The target is a helix-turn-helix transcriptional regulator from Clostridiaceae, a type of protein that typically binds DNA. The sequence used here may be just one domain of it.

Target sequence: MQTDNKKIIGANIKKARKSKSMTQLEVAEKINISRNYLSDLENGRYAPSSEKLLLLAKCLELDVNKILKQIEM

The binder is a helical minibinder of 91 residues. Starting sequence: SKKEIIKKFKKLIKLFDKAEKEKKKLTKKQIKEIIKVFKAAVKSSKKGSKEQKSLKKMLKNLKKALKFGSPPPDDFGTKLALVVIAVLKNQ

Structure prediction before any mutation:
């Protein structure tokens, strides 16, 4: 069973968004992506680009140290 | 310095994003330049830290990409952003 980094990153984005009581649309508009693309990121279908991850981390205050502990480098 | 390395990493983020938008592979010359930045970051990081361990693993992947003529892993840019954010938060 291999670590799925995309799903781990997506789960952390989703949890952070819900903890701030924000909808997918609100977050997607704030960082200028489609709601469908954010849904794909949250479900681990794609890894976010480095630019979008920086924006998401700022918007949602992601716990990056937790994510780094969970993913396979 | 830590500030100078972060500045170089932000330039690398732009390089990866541009290459992705243009659907172009990074050249061997570009990968060699990226390796130099990562080597400097490893040397300036706290020995034995989680940040240093992450940097060393990414550096190993870059060296493999150069040696075998393969692209870096799909999620390399994402991992770079995570490390940059982690370094900024540890200030």
């Amino acid at each position: 069973m291999q670590t799925d980094n995309k799903k781990i990153i997506g789960a952390n984005i989703k949890k952070a968004r819900k903890s701030k009581s924000m909808t997918q649309l609100e977050v997607a508009e704030k960082i200028n992506i489609s709601r469908n693309y954010l849904s794909d990121l949250e479900n681990g279908r794609y890894a976010p680009s480095s630019e979008k991850l920086l924006l998401l981390a700022k918007c949602l205050e992601l716990d990056v140290n937790k994510i780094l502990k969970q993913i396979e480098m | 310095s830590k500030k100078e390395i972060i500045k170089k990493f932000k330039k690398l983020i732009k390089l990866f994003d541009k290459a992705e938008k243009e659907k172009k592979k990074l050249t061997k010359k570009q990968i060699k330049e990226i390796i130099k930045v990562f080597k400097a970051a490893v040397k300036s990081s706290k020995k034995g830290s989680k940040e240093q361990k992450s940097l060393k693993k990414m550096l190993k992947n870059l060296k493999k990409a150069l040696k075998f003529g393969s692209p870096p892993p799909d999620d390399f840019g994402t991992k770079l952003a995570l490390v940059v954010i982690a370094v900024l938060k540890n200030q």

The site runs from the target's Ala47 to Met73, plus Asn5 and Ile9 near its N-terminus. It mixes hydrophobic side chains, such as Leu53, Leu54, Val64 and Leu68, with polar and charged ones, such as Ser50, Glu51 and Lys69.

All structures and outcomes here are computed, not measured: each change is judged by how a structure prediction model rates the interface. Every trial edits the binder and is compared with the best design so far.

## Trial 1: Two edits in helix 3

What happens with Glu51Lys and Ser54Asn? The binder's Glu51 has no steady target contact, and its Ser54 only grazes the target's Met73.

Prediction: The design ranks higher, and both edits are kept. Asn54 packs against the target's Met73, while Lys51 finds no steady partner. Elsewhere, the binder's Asp74 gains a salt bridge to the target's Lys6. Asparagine's extra reach may help, but neither edit is tested alone.

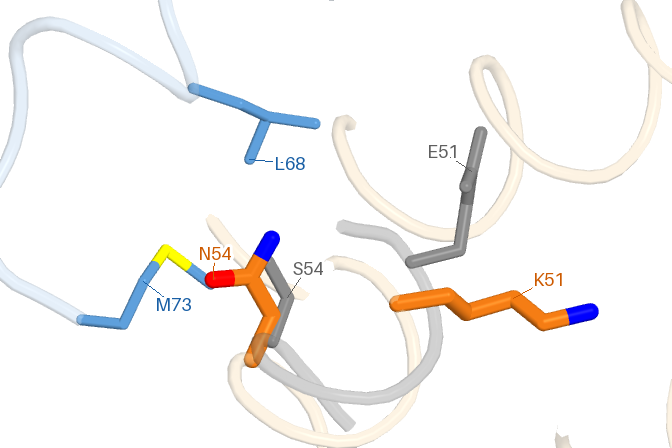
Ser54Asn and Glu51Lys with the target's Leu68 and Met73; old side chains are gray, new ones orange and target residues blue. Here and below, any dashes link polar atoms that lie close in one sampled model; the text follows the consensus of the predictions, so the two can differ.

## Trial 2: Neighboring aspartates

How do Asp74Glu and Asp75Asn fare? In helix 4, Asp74 forms that salt bridge, and Asp75 hydrogen-bonds to the target's Asn5.

Prediction: Predicted binding is far weaker. The model cannot place the binder confidently, so there are no new contacts to read. This patch may need the length or charge of aspartate at one or both positions.

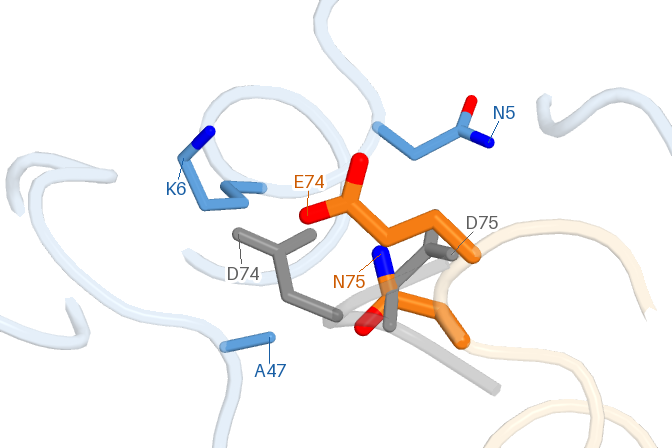
Asp75Asn and Asp74Glu with the target's Asn5, Lys6 and Ala47.

## Trial 3: Edits in three helices

What about Asp17Leu, Lys57Trp and Asp75Thr? Asp17 hydrogen-bonds to the backbone of the target's Ser50 and Glu51, close to the latter's negative charge. Lys57 rests on the target's Met73, and Asp75 bonds to its Asn5.

Prediction: The design ranks far lower, again without a reliable pose. Three contact points change at once, so the cause is unclear, though Asp75 is replaced in both this trial and the previous one.

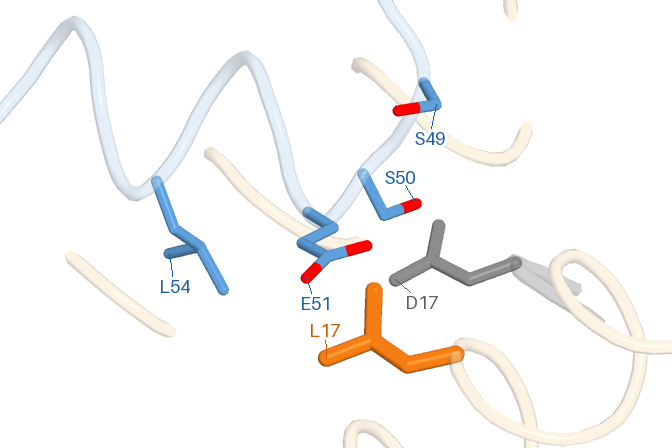
Asp17Leu with the target's Ser49, Ser50, Glu51 and Leu54.

## Trial 4: Isoleucine at 16

Does Phe16Ile matter? This helix 1 ring only brushes the target's Ser50.

Prediction: The design ranks lower. Ile16 makes similarly faint contact, but the binder's Asp74 loses its salt bridge and its Thr78 leaves the target's Leu53. The ring may help position the binder's helices, which would explain such distant effects.

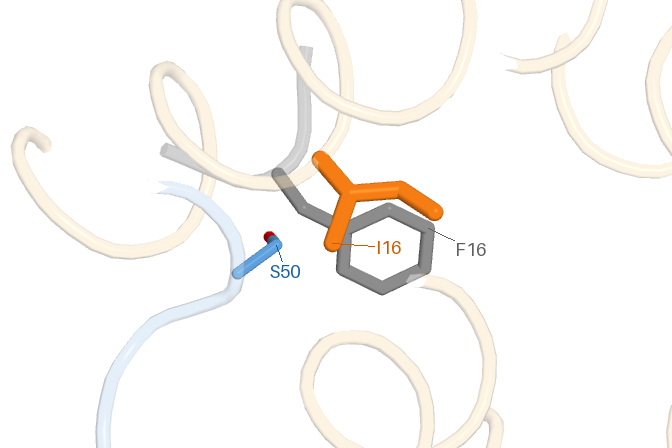
Phe16Ile with the target's Ser50.

## Trial 5: Alanine at 83

What does Val83Ala do? Val83, in helix 4, lightly touches the target's Leu68 and Met73.

Prediction: Predicted binding becomes much weaker. Ala83 just reaches the target's Leu68. The binder's Asn54 comes off the target's Met73, and salt bridges to the target's Lys6 and Glu51 disappear. Valine's two extra methyl groups probably support the surrounding packing more than its light contacts suggest.

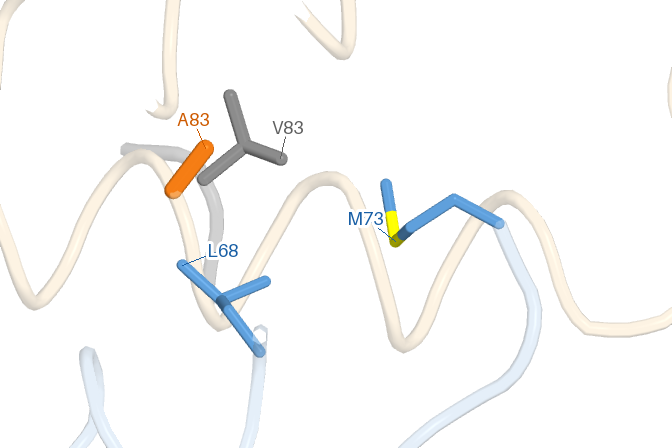
Val83Ala with the target's Leu68 and Met73.

## Trial 6: Shorter side chains in helix 1

How does the binder respond to Ile13Val and Glu20Ser? Ile13 packs against the target's Ser50 and Leu54, while Glu20 skims its Ser49.

Prediction: This pair ranks lower. Val13 keeps the target's Ser50 but loses its Leu54, and Ser20 has no steady contact. Lost reach at either position could be responsible.

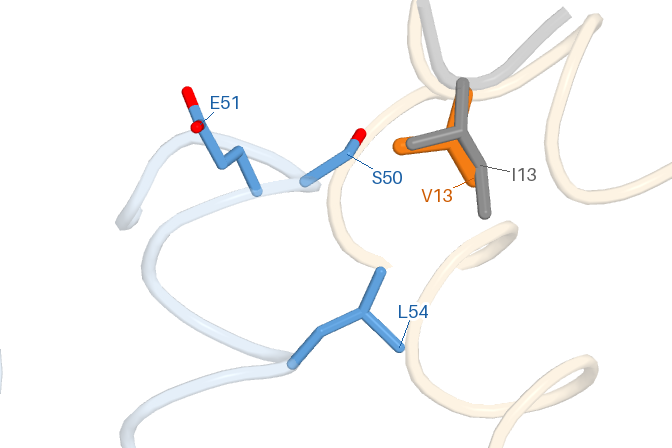
Ile13Val with the target's Ser50, Glu51 and Leu54.

## Trial 7: Tyrosine at 16

What about Phe16Tyr, which adds a hydroxyl to the ring beside the target's Ser50?

Prediction: Predicted binding is weaker. Tyr16 hardly touches that serine, and the binder's Asp17 even gains a hydrogen bond to it, so the contacts don't explain the drop. With isoleucine also ranking lower, the position seems to prefer phenylalanine's particular shape and nonpolar character.

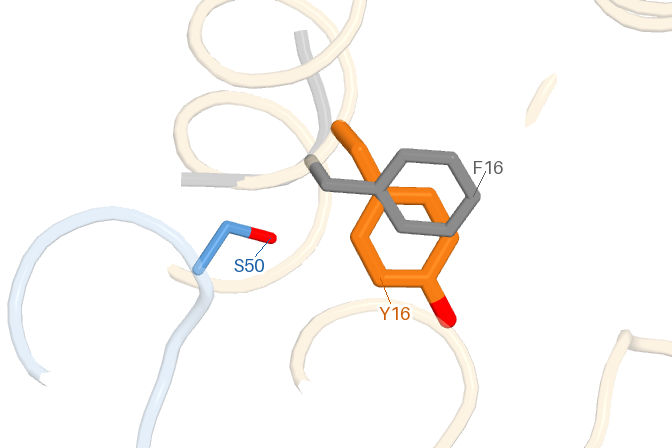
Phe16Tyr with the target's Ser50.

## Trial 8: Helix 3 and the following loop

What comes of Asn61Leu and Pro72Asp? Asn61 hydrogen-bonds to the backbone of the target's Met73, and Pro72 has no steady target contact.

Prediction: Stronger binding is predicted, and both edits carry forward. Leu61 packs on the target's Met73, a natural hydrophobic pairing, and Asp72 hydrogen-bonds to its Gln2. Helix 1 also shifts its contacts: the binder's Glu20 now bonds to both the side chain and backbone of the target's Ser50, while Asp17 gives up its backbone bonds. Any of these changes could contribute.

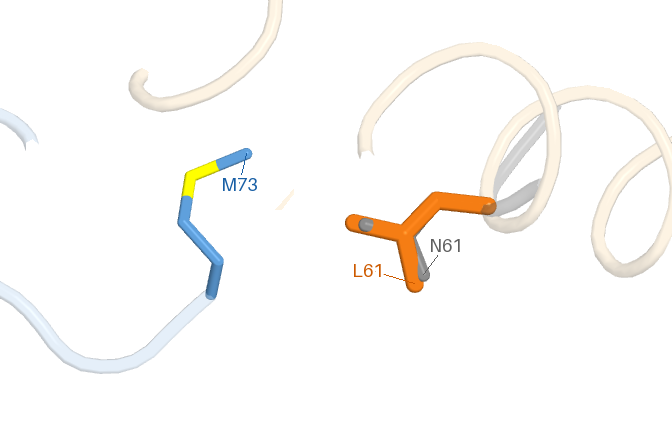
Asn61Leu with the target's Met73, the old binder laid onto the new pose.

## Trial 9: Three charge changes

How do Lys50Glu, Asp72His and Asp75Asn work together? The binder's Lys50 lies against the target's Lys69, positive beside positive. Asp72 and Asp75 bond to the target's Gln2 and Asn5, respectively.

Prediction: The combination ranks far lower. Glu50 forms a salt bridge with the target's Lys69, but neither His72 nor Asn75 holds a steady contact. Losing two hydrogen bonds to the target's N-terminal region plausibly outweighs the new bridge.

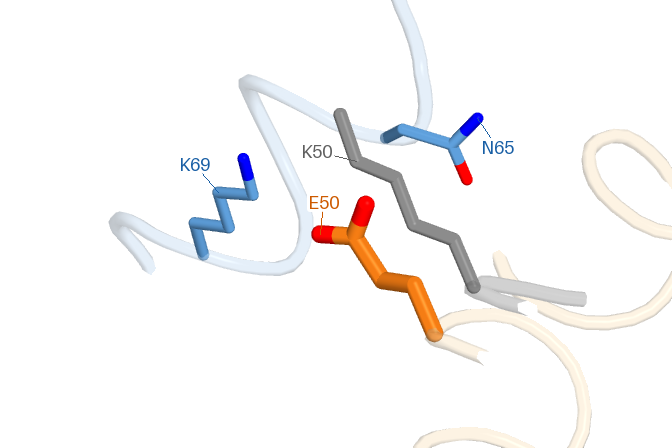
Lys50Glu with the target's Asn65 and Lys69.

## Trial 10: Threonine at 20, tryptophan at 85

What follows from Glu20Thr and Ile85Trp? Glu20 packs on the target's Ser49 and Ser50 and bonds to the latter. Ile85 sits on the target's Leu53 and Leu54.

Prediction: Predicted binding is far weaker. Thr20 loses hold of the target. Trp85 spreads over the target's Leu54, Ala57, Lys58 and Val64 but leaves Leu53. The lost hydrogen bonds, an oversized ring or both may be to blame.

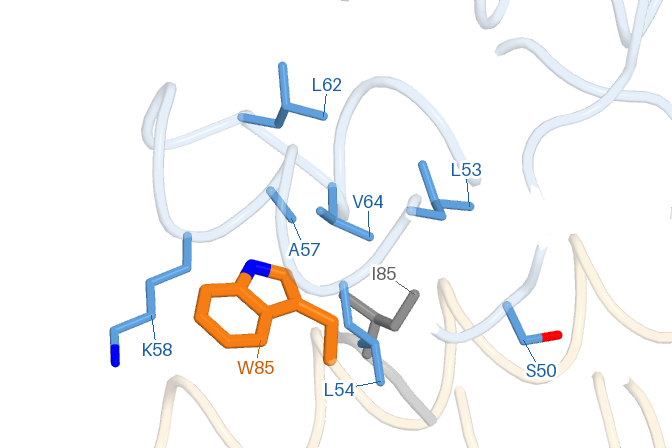
Ile85Trp with the target's Ser50, Leu53, Leu54, Ala57, Lys58, Leu62 and Val64.

## Trial 11: Serine at 20

What does Glu20Ser do alone, replacing the glutamate that contacts the target's Ser49 and Ser50?

Prediction: It ranks lower. Ser20 makes no steady contact, and although the binder's Asp17 takes over the hydrogen bonds to the target's Ser50, that does not compensate. Serine and threonine both appear too short to do glutamate's job.

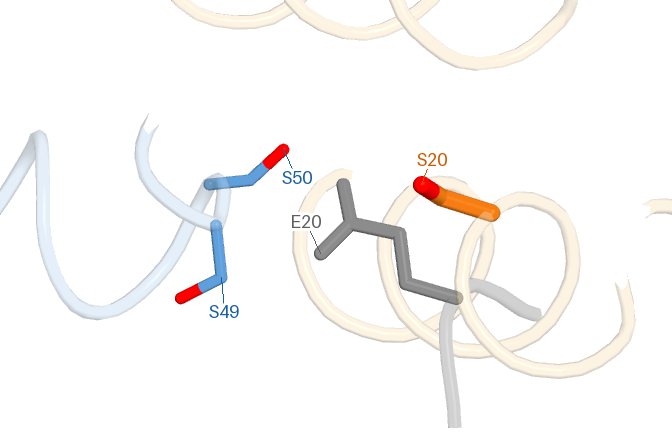
Glu20Ser with the target's Ser49 and Ser50.

## Trial 12: Glutamate at 50

And Lys50Glu on its own? The binder's lysine still lies against the target's like-charged Lys69.

Prediction: Predicted binding is stronger, and the edit is kept. Glu50 packs on the target's Lys69, this time without a salt bridge. Relief of repulsion is a tempting explanation, but the contacts do not establish it. The result also points to the two aspartate edits as the problem in trial 9.

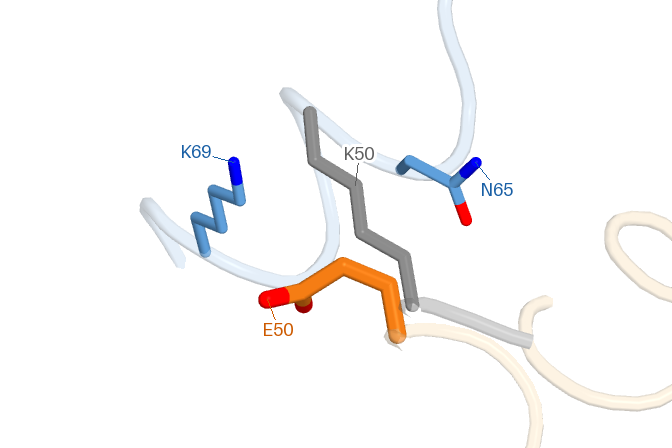
Lys50Glu with the target's Asn65 and Lys69.

## Trial 13: Arginine at 50

What happens when Glu50Arg replaces the glutamate resting on the target's Lys69 with a positive residue?

Prediction: The ranking is essentially unchanged, so Glu50 stays. Arg50 sits near the like charge but packs on both Lys69 and Asn65 of the target, and the binder's Asn54 gains a hydrogen bond to that Asn65. These additions may offset the repulsion. Charge alone cannot explain why glutamate and arginine both do better than lysine.

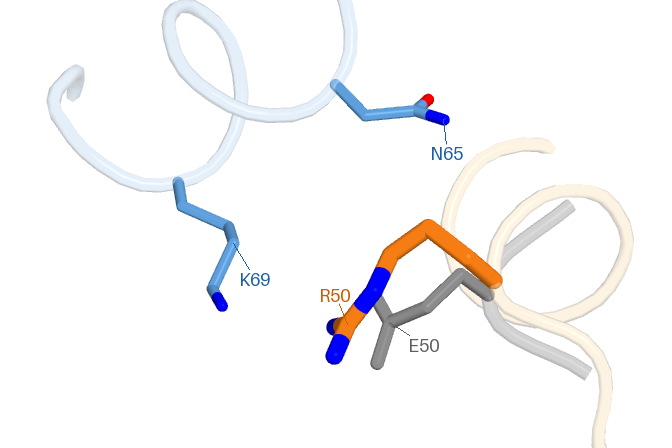
Glu50Arg with the target's Asn65 and Lys69.

## Trial 14: Moving bulk along helix 4

How do Val83Ala and Ala86Leu fare as a pair? Val83 now packs on the target's Leu68, and Ala86 on its Val64.

Prediction: The design ranks lower. Leu86 reaches the target's Val64, Asn65 and Leu68, while Ala83 keeps only faint contact with Leu68. The binder's Leu61 also leaves the target's Met73. Given trial 5, losing the valine is a likely contributor.

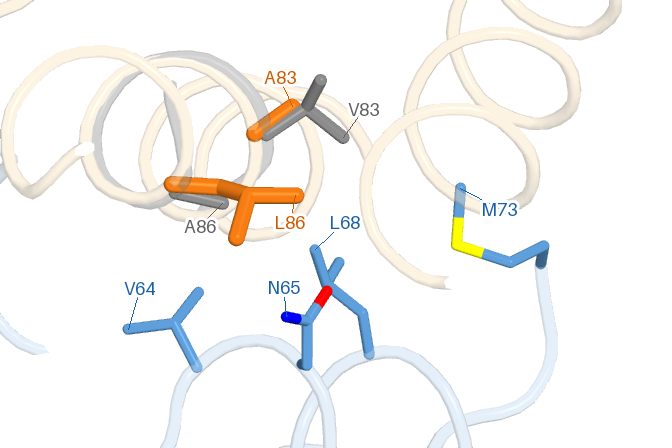
Ala86Leu and Val83Ala with the target's Val64, Asn65, Leu68 and Met73.

## Trial 15: Position 86 and the chain ends

What about Ile6Val, Ala86Leu and Gln91Asn? Only Ala86 has a steady target contact, with Val64.

Prediction: Weaker binding is predicted. Leu86 adds the target's Leu68, but the binder's Leu82 loses the target's Ile9, and its Lys89 loses a hydrogen bond to the backbone of the target's Ala57. Val6 and Asn91 make no steady contact. The leucine may displace helix 4, though its effect is not isolated.

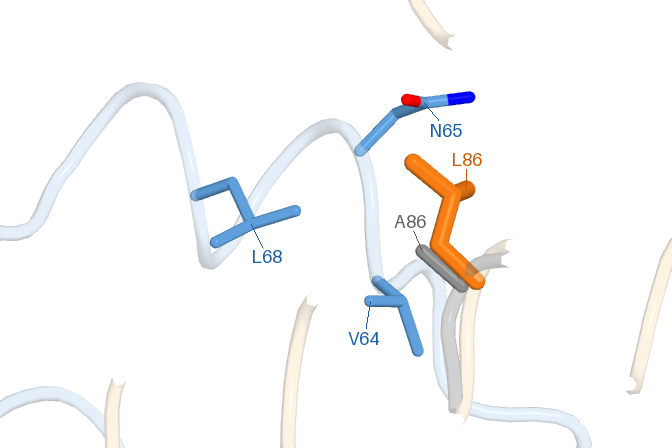
Ala86Leu with the target's Val64, Asn65 and Leu68.

## Trial 16: Arginine at 10

Does Lys10Arg make a difference? This helix 1 lysine has no steady target contact.

Prediction: The design ranks about the same, and Lys10 stays. Arg10 also remains clear of the target, so swapping one long, positive side chain for another probably leaves the interface undisturbed.

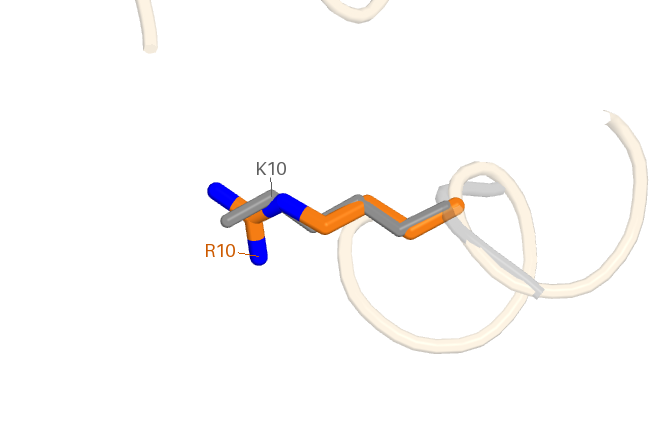
Lys10Arg, with no target residue near enough to draw.

## Trial 17: Two alanines

What is the effect of Lys57Ala and Ile85Ala? Lys57 packs on the target's Met73, and Ile85 on its Leu53 and Leu54.

Prediction: Predicted binding weakens. Ala57 scarcely reaches the methionine, and Ala85 trades both leucines for the target's Val64. The binder's Asp75 also loses its bond to the target's Asn5. Less hydrophobic packing is a likely cause, since even lysine contributes through its carbon chain.

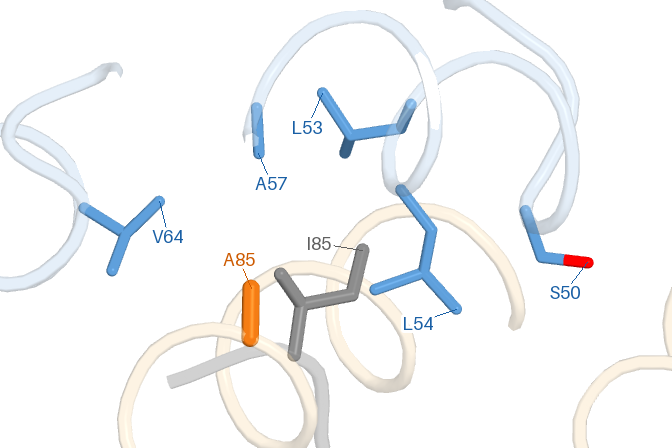
Ile85Ala with the target's Ser50, Leu53, Leu54, Ala57 and Val64.

## Trial 18: Two branched side chains

How do Met58Ile and Ala86Val fare? Met58 grazes the target's Met73, and Ala86 rests on its Val64.

Prediction: This design ranks much lower. Ile58 packs on the target's Met73 and Val86 adds its Asn65, but the binder's Phe16 and Glu20 stop packing on the target's Ser50, and Leu82 leaves the target's Ile9. Both new residues branch near the backbone, which can be awkward in a helix. All three trials that enlarge position 86 rank lower, though each includes other edits.

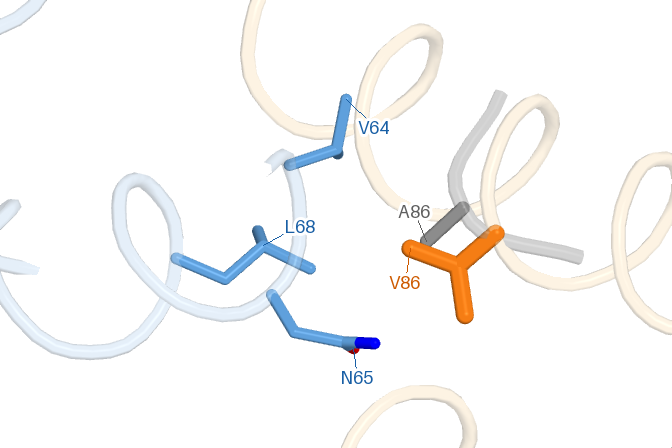
Ala86Val with the target's Val64, Asn65 and Leu68.

## Trial 19: Edits in helices 1 and 4

What do Ile13Val, Asp17Lys and Ala81Ile do together? Ile13 packs on the target's Leu54, Asp17 on its like-charged Glu51, and Ala81 on its Ser50.

Prediction: The design ranks higher, and all three edits are kept. Lys17 packs on the target's Glu51, replacing like charges with opposite ones, though no salt bridge appears. Ile81 puts a larger side chain on the target's Ser50, while Val13 only brushes its Leu54. Better charge matching and fuller packing may both help, but the credit cannot be divided.

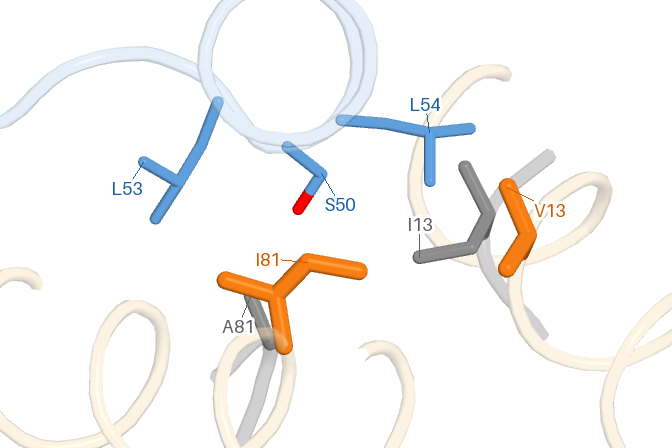
Ala81Ile and Ile13Val with the target's Ser50, Leu53 and Leu54.

## What this target wants

The best design overall comes from trial 19. It ranks far above the start and has a confidently predicted interface. It carries Ile13Val, Asp17Lys, Lys50Glu, Glu51Lys, Ser54Asn, Asn61Leu, Pro72Asp and Ala81Ile.

Final sequence: SKKEIIKKFKKLVKLFKKAEKEKKKLTKKQIKEIIKVFKAAVKSSKKGSEKQKNLKKMLKLLKKALKFGSPDPDDFGTKLILVVIAVLKNQ

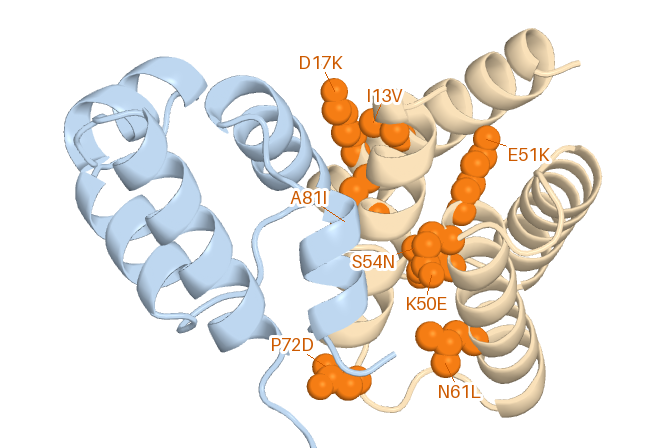
The whole final complex, with the target pale blue, the binder pale orange and side chains that differ from the start as orange spheres.

The predictions favor a hydrophobic center on helix 4. The binder's Leu82, never edited, packs against the target's Ile9, Leu53, Val64, Ile67 and Leu68. Around it, Ile81 meets the target's Ser50, Val83 its Leu68, and Ile85 its Leu53, Leu54 and Ala57. Medium-sized aliphatic side chains seem to suit these positions, with a small alanine at 86. Helix 3 supplies long carbon chains, Lys57, Met58 and Leu61, to cover the target's Met73.

At the rim, the predictions favor polar side chains with the right reach: Glu20 for the target's Ser50, Asp75 for its Asn5, and glutamate or arginine at 50 for its Lys69. The best design also sets Lys17 against the target's Glu51, while Lys79 and Lys89 bond to the target's backbone at Glu72 and Leu62.

The clearest things to avoid, according to the predictions, are shortening the binder's Glu20, trimming Val83 and replacing Phe16 with isoleucine or tyrosine. Replacing Asp75, enlarging Ala86 and putting alanine or tryptophan at 85 also look unfavorable, although those edits are only tested alongside others.